The target is a bacterial DUF4286 family protein.

Target sequence: MAKYAFIVLTNPVEGKESEYNDWYNRQHIPDVLNVPGFVSAQRFRLADTQMNRDENRAHKYLAIYEIETDDLAGTLKELRARAGTAEIVPSDAIDMKKVATHIFTPVAEKVLASAVSRPRRVA

Starting minibinder: MTGDEERVVREARKWLRRKGWTDDFTVLDVQKTGRRFKIFILLQGKEFILFADGFKITQIWMPV

Backbone model:
Amino acid sequence: MAKYAFIVLTNPVEGKESEYNDWYNRQHIPDVLNVPGFVSAQRFRLADTQMNRDENRAHKYLAIYEIETDDLAGTLKELRARAGTAEIVPSDAIDMKKVATHIFTPVAEKVLASAVSRPRRVA
Amino acid sequence: MTGDEERVVREARKWLRRKGWTDDFTVLDVQKTGRRFKIFILLQGKEFILFADGFKITQIWMPV
């Protein structure tokens, strides 16, 4: 099966951040993970510290999904078919005007710091 | 498109303007189940779904 990273950048509707996070964590993530081919998800909030002062801060939240499928188009079609139904329950707490998505395929295996040779420091 | 589909698309344009969307959209597909509609659109280069109960638009959504 081929692997993909599905990157989703979103924002809550003004004044609905608590409702948005509750829905996202307790309802939406489980709903999306029930779609065949979705294997994991993790959500993040934009940190106060960034590499540069002028970084783009248009999105406050990130979801990273891992997908494993032999048919990405079919997997995404199923996601769309479930959207707004009892299978993927919608919310009015997410701001649909400020959504950005990207899908990436890996070019290499995951590398852990523990697997990389490093110069040993001696006190 | 049927006359009902044309009507629900007109309601969608009005609803989006009321919700503060300024760009127009292209209709990709319209699906009816009973009295409900799903209107698949291309808006700002992205695919969205509008939901309708009869001719009343209730929500805009995209799979995320």
């Amino acid at each position: 099966m081929a692997k993909y990273a599905f990157i989703v950048l979103t924002n809550p509707v003004e004044g609905k951040e608590s409702e948005y996070n509750d829905w996202y964590n307790r309802q939406h993530i489980p709903d999306v993970l029930n779609v065949p081919g979705f294997v994991s998800a993790q959500r993040f909030r934009l940190a106060d510290t960034q590499m540069n002062r002028d970084e783009n801060r248009a999105h406050k939240y990130l979801a990273i999904y891992e997908i494993e499928t032999d048919d990405l188009a079919g997997t995404l079609k199923e996601l769309r078919a479930r959207a707004g139904t009892a299978e993927i329950v919608p919310s009015d707490a997410i701001d649909m005007k400020k959504v950005a998505t990207h899908i990436f395929t890996p070019v290499a295996e995951k590398v852990l710091a523990s697997a990389v040779s490093r110069p040993r420091r001696v006190a | 498109m049927t006359g009902d589909e044309e009507r629900v698309v007109r309601e969608a344009r009005k609803w989006l303007r009321r919700k503060g969307w300024t760009d127009d959209f292209t209709v990709l597909d319209v699906q009816k189940t009973g009295r409900r509609f799903k209107i698949f659109i291309l808006l700002q280069g992205k695919e969205f779904i509008l939901f309708a109960d009869g001719f009343k638009i209730t929500q805009i959504w995209m799979p995320v």

All structures and binding outcomes here are computed predictions, and none comes from an assay.

The first mutant is P63K. Binder Pro63 sits in the C-terminal loop and rests against Leu79 and Arg80 in a target helix. If the binder undergoes P63K, its complex with the target is predicted to form less readily. The mutant has no reliable docked position, so its contacts are unknown. A flexible, positively charged lysine is probably a poor substitute for a compact ring beside a leucine and an arginine. The starting design remains the parent sequence, the best so far and the base for the next mutation.

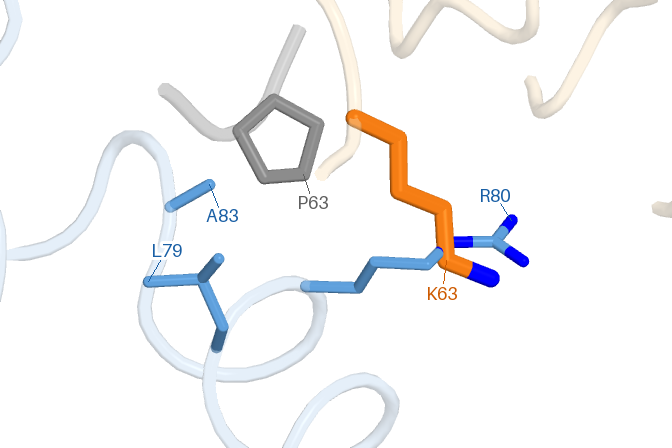
P63K overlaid on the parent's pose near target Leu79, Arg80 and Ala83, with the old side chain gray, the new one orange and target residues blue. Dashes in these pictures mark polar contacts in a single prediction; the discussion ignores those that don't recur across predictions.

K38H replaces a lysine in binder strand 2 that hydrogen-bonds to the backbone of target Ala81. The variant is expected to associate with the target about as readily as the parent sequence. His38 only grazes target Gly84 and Thr85. Elsewhere, binder Trp61 gains contact with target Ile88, while binder Phe48 loses target Met96. The lysine's hydrogen bond appears dispensable, but the mutation offers no advantage and is not kept.

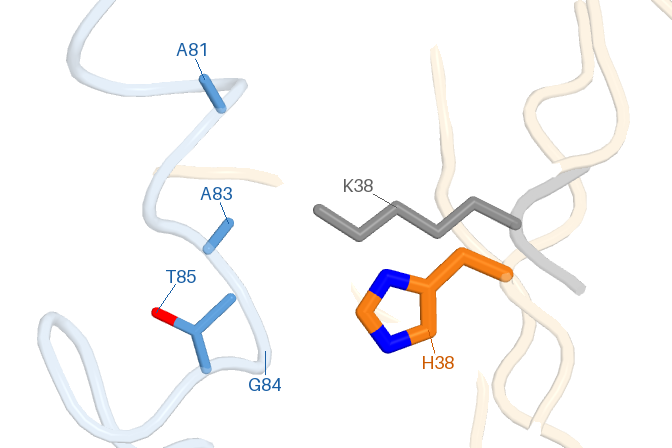
K38H beside target Ala81, Ala83, Gly84 and Thr85.

K19Q+W61F changes binder helix 1 and strand 4. Lys19 hydrogen-bonds through its backbone to target Lys97, and Trp61 lies against target Trp23, Ala83, Pro90, Ser91, Ile94 and Met96. Introducing the pair is predicted to raise binding greatly. Gln19 keeps the backbone bond, and Phe61 keeps Trp23, Ala83, Pro90 and Met96. Binder Phe51 now reaches target Pro90, and binder Pro63 and Lys38 both engage target Ala83, although binder Lys46 loses its bond to the backbone of target Val99. The smaller ring may let its neighbors settle closer, and glutamine removes a positive charge near Lys97, but the two effects cannot be separated. This mutant becomes the parent sequence.

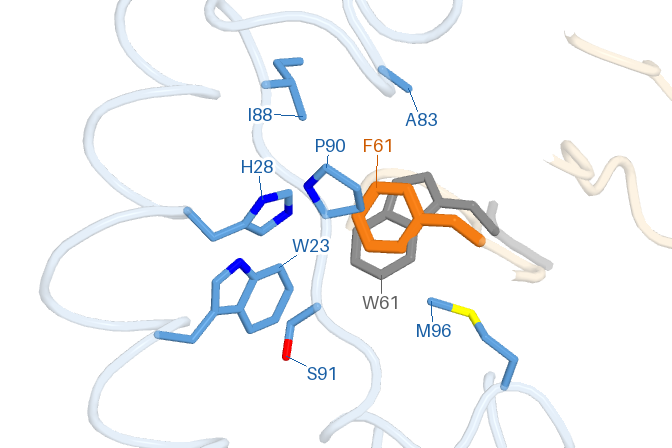
W61F among target Trp23, His28, Ala83, Ile88, Pro90, Ser91 and Met96.

W21Q+F61W alters binder Trp21, a loop residue lying against target Met96 and Lys97, and returns tryptophan to the hydrophobic site held by Phe61. For target binding, the predicted effect is strongly unfavorable. No dependable complex emerges. Since the starting design docks with Trp61, suspicion falls on the loss of Trp21, whose broad ring covers nonpolar surface that glutamine could not. The reversal at position 61 may also contribute, and neither mutation is kept.

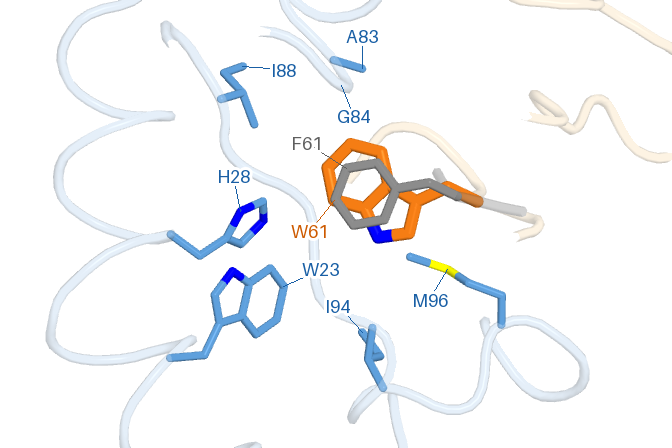
F61W with target Trp23, His28, Ala83, Gly84, Ile88, Ile94 and Met96.

Here F40Y is examined, adding a hydroxyl to a ring in binder strand 2 that only brushes target Arg80. Predicted binding is essentially unaffected. Tyr40 makes glancing contact with target Arg80 and Ala81, and probably sits too far toward the rim for its hydroxyl to matter. The parent sequence keeps Phe40.

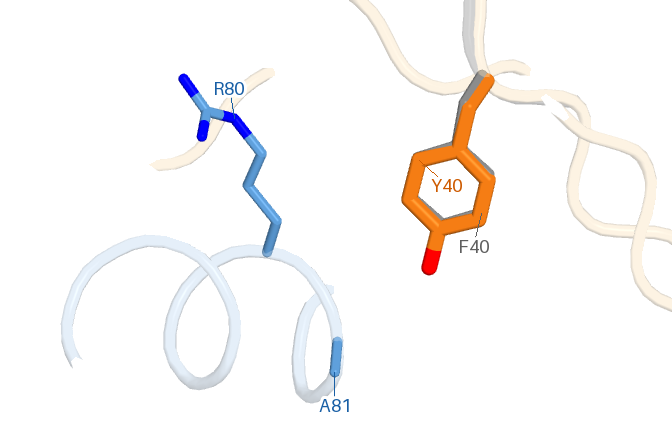
F40Y next to target Arg80 and Ala81.

F51M replaces a ring in binder strand 3 that covers target loop residues Ala83, Gly84 and Pro90. With this mutation, the complex is expected to form far less readily. Met51 retains only Gly84. Other hydrophobic contacts go too, including binder Phe61 with target Trp23 and binder Pro63 with target Ala83, and new hydrogen bonds from binder Lys38 and Lys46 do not make up for them. A flat, rigid ring seems to fit this stretch of small residues better than a flexible chain does. Phe51 stays.

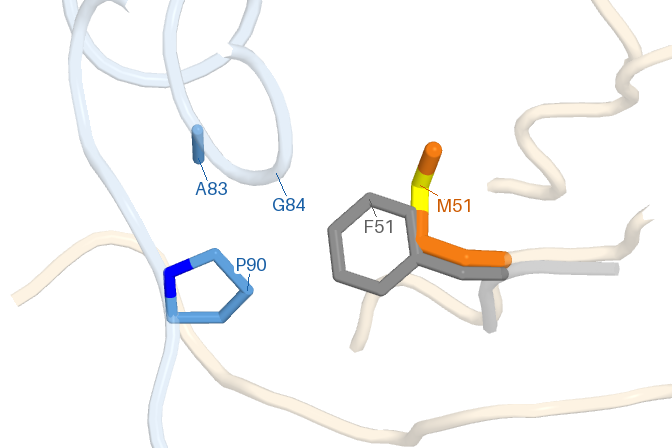
F51M facing target Ala83, Gly84 and Pro90.

T22S removes a methyl group from a binder loop residue that has no lasting contact with the target. The variant is predicted to associate more readily than the parent sequence. Ser22 makes no lasting contact either, but binder Lys46 regains its hydrogen bond to the backbone of target Val99, while binder Ile60 loses target Met96. The contacts do not clearly explain the gain, which might come from a shift in the loop that carries Trp21. T22S joins K19Q+W61F in the parent sequence.

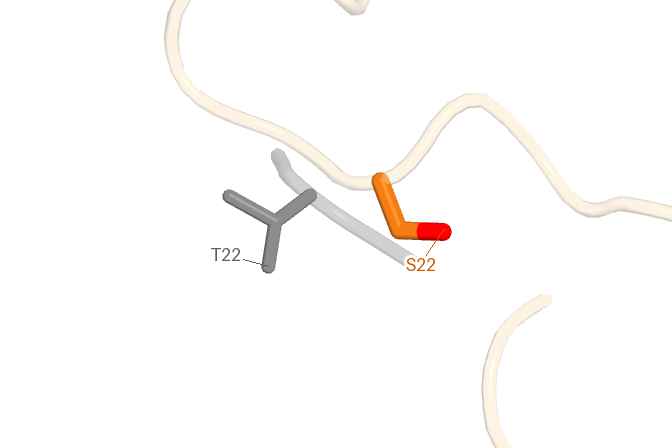
T22S, with no target residue close enough to be drawn.

Q19F+F48H changes binder Gln19, whose backbone bonds to target Lys97, and Phe48, which lies in strand 3 against target Met96. Introducing both is predicted to lower binding sharply, and the mutant cannot be placed on the target with confidence. Histidine is a smaller, more polar partner for methionine, and a phenylalanine at position 19 could disturb the helix near Trp21. Either may be responsible, and both are dropped.

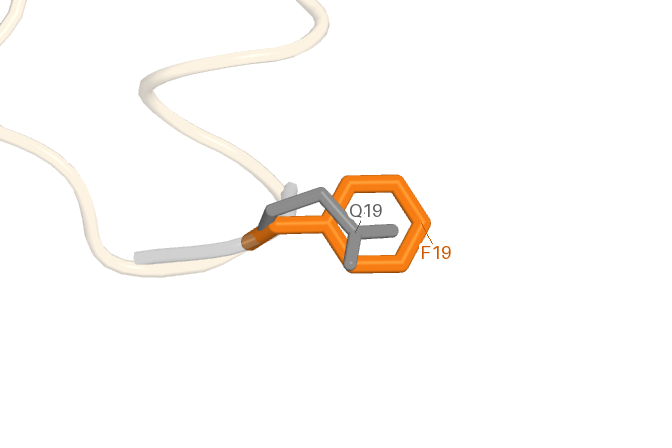
Q19F, with no target residue near enough to appear.

W21I+V64Y replaces binder Trp21, against target Met96 and Lys97, and the C-terminal Val64. That valine nestles against target strand residues Val8 and Val99, while its backbone hydrogen-bonds to target Tyr24, His28 and Tyr65. The pair is highly unfavorable for predicted binding and yields no trustworthy pose. Tyrosine may be too large for the space that holds the chain end, and isoleucine lacks the broad face of tryptophan. The blame cannot be divided, and the parent sequence is unchanged.

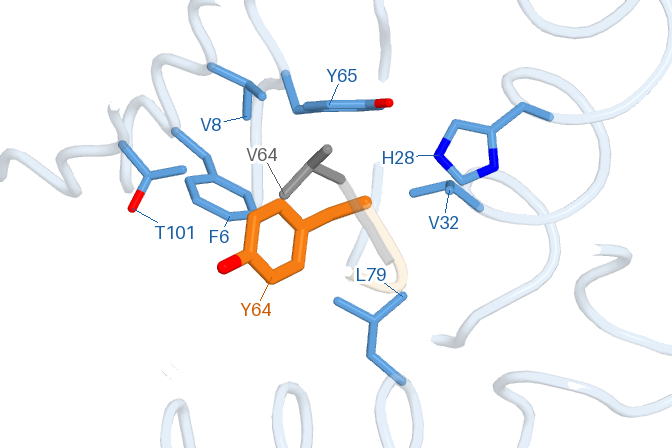
V64Y among target Phe6, Val8, His28, Val32, Tyr65, Leu79 and Thr101.

The next mutant is I57L, at a position in binder strand 4 with no persistent target contact. Predicted binding is diminished. Leu57 also stays clear of the target, and binder Val64 even gains contact with target Thr10 and Tyr24, so the contacts do not account for the loss. One possibility is that β-branched isoleucine better supports the strand leading to Gln59 and Phe61. Ile57 is retained.

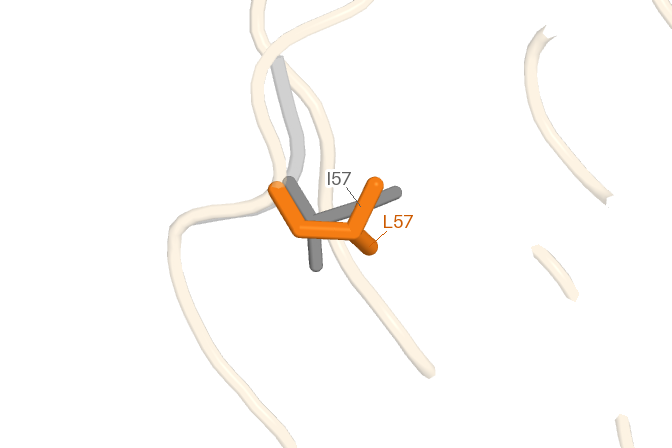
I57L, with no target residue within drawing range.

F51W enlarges the binder ring that spans target Ala83, Gly84 and Pro90. If the binder takes this mutation, the complex is predicted to form much less readily. No convincing bound arrangement is found. Together with F51M, this suggests that the site selects for shape as well as hydrophobicity, with methionine covering too little and tryptophan taking too much room. The parent sequence keeps Phe51.

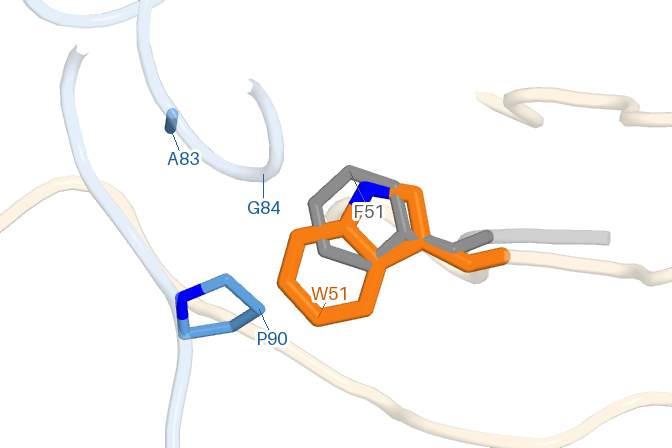
F51W beside target Ala83, Gly84 and Pro90.

Q19V+F48Y returns to binder Gln19, backbone-bonded to target Lys97, and Phe48, in contact with target Met96. This variant is expected to associate less readily than the parent sequence. Tyr48 still lies against Met96 and adds a hydrogen bond to its backbone, and binder Met62 picks up target Val99. Val19, however, has no stable target contact. Valine is a poor helix former and may displace the backbone that reached Lys97, though a cost from burying the tyrosine hydroxyl is also possible. Neither mutation is carried forward.

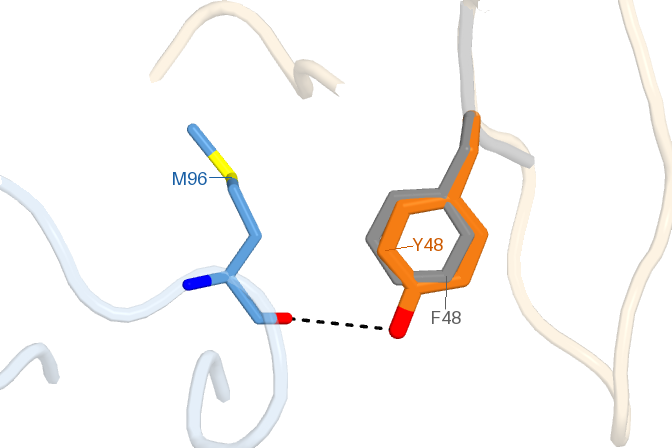
F48Y next to target Met96.

P63D puts a negative charge where binder Pro63 meets target Leu79, Arg80 and Ala83. Introducing it is predicted to reduce binding severely, leaving no well-defined complex. Aspartate might seem a natural partner for Arg80, but it would also have to sit against leucine and alanine. As with P63K, a charged side chain appears unable to replace the nonpolar ring. Pro63 stays.

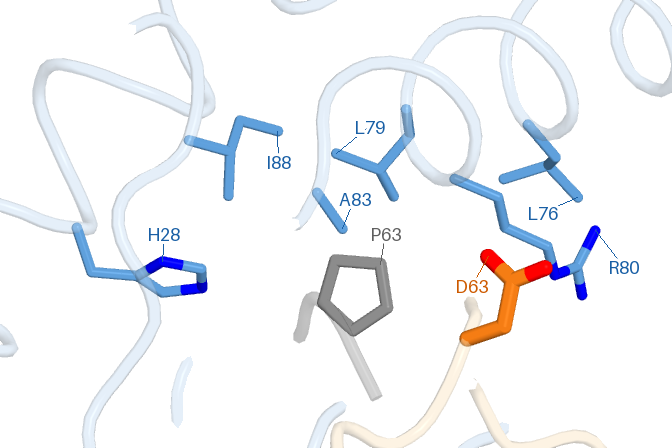
P63D overlaid on the parent's pose near target His28, Leu76, Leu79, Arg80, Ala83 and Ile88.

F48E+Q59N changes binder Phe48, against target Met96, and Gln59 in strand 4, which touches target Pro90 and hydrogen-bonds to the backbone of Ser91. The predicted effect on binding is very unfavorable, and the binder's position becomes uncertain. Glutamate would put a charge against methionine, while the shorter asparagine may fall short of Ser91. Neither mutation is tested alone, and the pair is discarded.

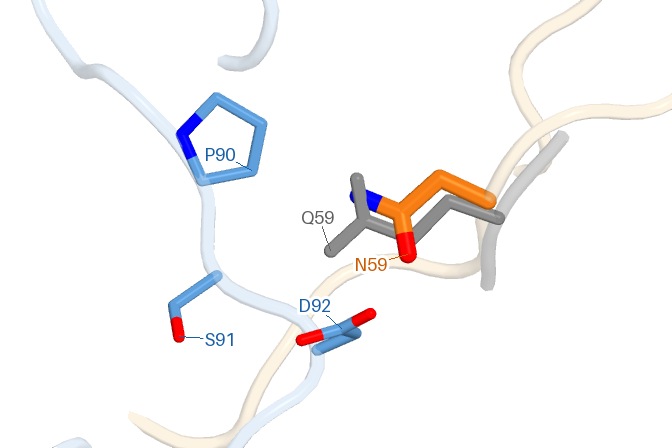
Q59N overlaid on the parent's pose near target Pro90, Ser91 and Asp92.

Here E47I+F61L is examined. Binder Glu47, in strand 3, lies along target Arg80 and forms a salt bridge with it, while Phe61 contacts target Trp23, Ala83, Pro90 and Met96. Predicted binding is greatly diminished. Ile47 still touches Arg80 but cannot pair with its charge, and Leu61 keeps only Ala83 and Met96. Binder Phe48 also loses Met96, and binder Ile49 loses Arg80. The missing salt bridge and the less well filled hydrophobic site are both plausible causes. The parent sequence stands.

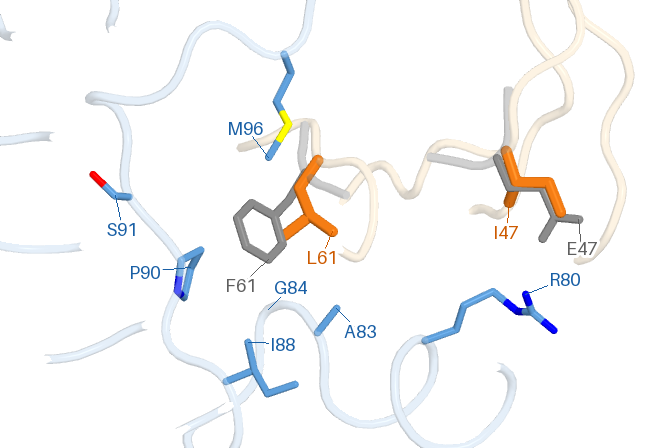
E47I+F61L with target Arg80, Ala83, Gly84, Ile88, Pro90, Ser91 and Met96.

F40D swaps the binder ring that skims target Arg80 for a short acidic side chain. With this mutation, the complex is expected to form about as readily as before. Asp40 makes no sustained target contact, so no salt bridge results. Binder Lys38 gains a bond to the Arg80 backbone, while binder Ile49 slips off that residue. Tolerance of both tyrosine and aspartate suggests that position 40 is peripheral. The mutation is not adopted.

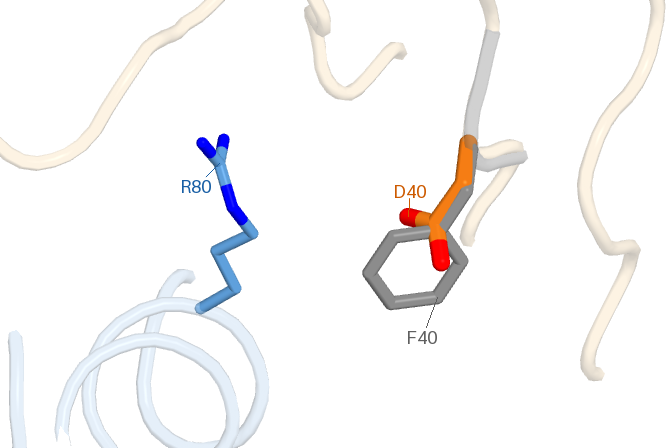
F40D near target Arg80.

P63A replaces the binder proline against target Leu79, Arg80 and Ala83 with a small nonpolar residue. The variant is predicted to associate far less readily than the parent sequence. Ala63 touches Leu79, Ala83 and Ile88 but not Arg80. Binder Lys38 loses its bonds to the backbone of target Ala81 and Ala83, and binder Ile49 trades Arg80 for Ala83. Since alanine fares poorly, as lysine and aspartate do, charge cannot be the whole explanation. Proline probably both fits the surface and stiffens the tail that positions Val64, and it is retained.

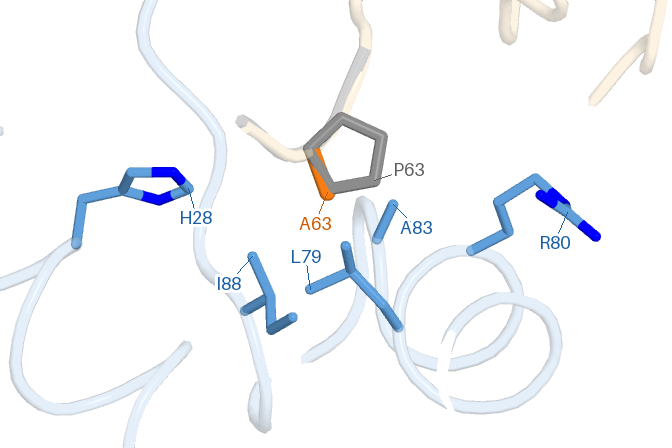
P63A among target His28, Leu79, Arg80, Ala83 and Ile88.

The best design overall carries K19Q+T22S+W61F. It has a confidently modelled interface and is predicted to bind far better than the starting design.

Final sequence: MTGDEERVVREARKWLRRQGWSDDFTVLDVQKTGRRFKIFILLQGKEFILFADGFKITQIFMPV

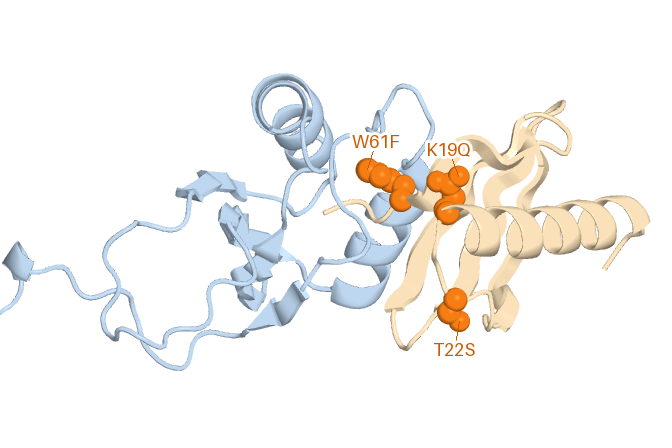
The whole final complex, with the target pale blue, the binder pale orange and the side chains that differ from the start shown as orange spheres.

For this target, the predictions favor closely fitted nonpolar side chains at the center of the interface. The clearest preferences are binder Phe51, over target Ala83, Gly84 and Pro90, and binder Pro63, against target Leu79, Arg80 and Ala83. Evidence from paired mutations also favors phenylalanine at binder position 61, between target Trp23, Pro90 and Met96, along with binder Trp21 and Phe48 around Met96 and a small terminal Val64 against target Val8 and Val99.

The favored polar contacts, also judged from paired mutations, are binder Glu47 with the charge of target Arg80, binder Gln59 with the backbone of target Ser91, and the backbone of binder Gln19 with target Lys97. Binder positions 38 and 40 tolerate the changes tried, while Ser22 and Ile57 are preferred even without steady target contact. The predictions argue against replacing Pro63, putting a bulkier or more flexible side chain at position 51, and bringing polar or charged residues into the cluster around target Met96.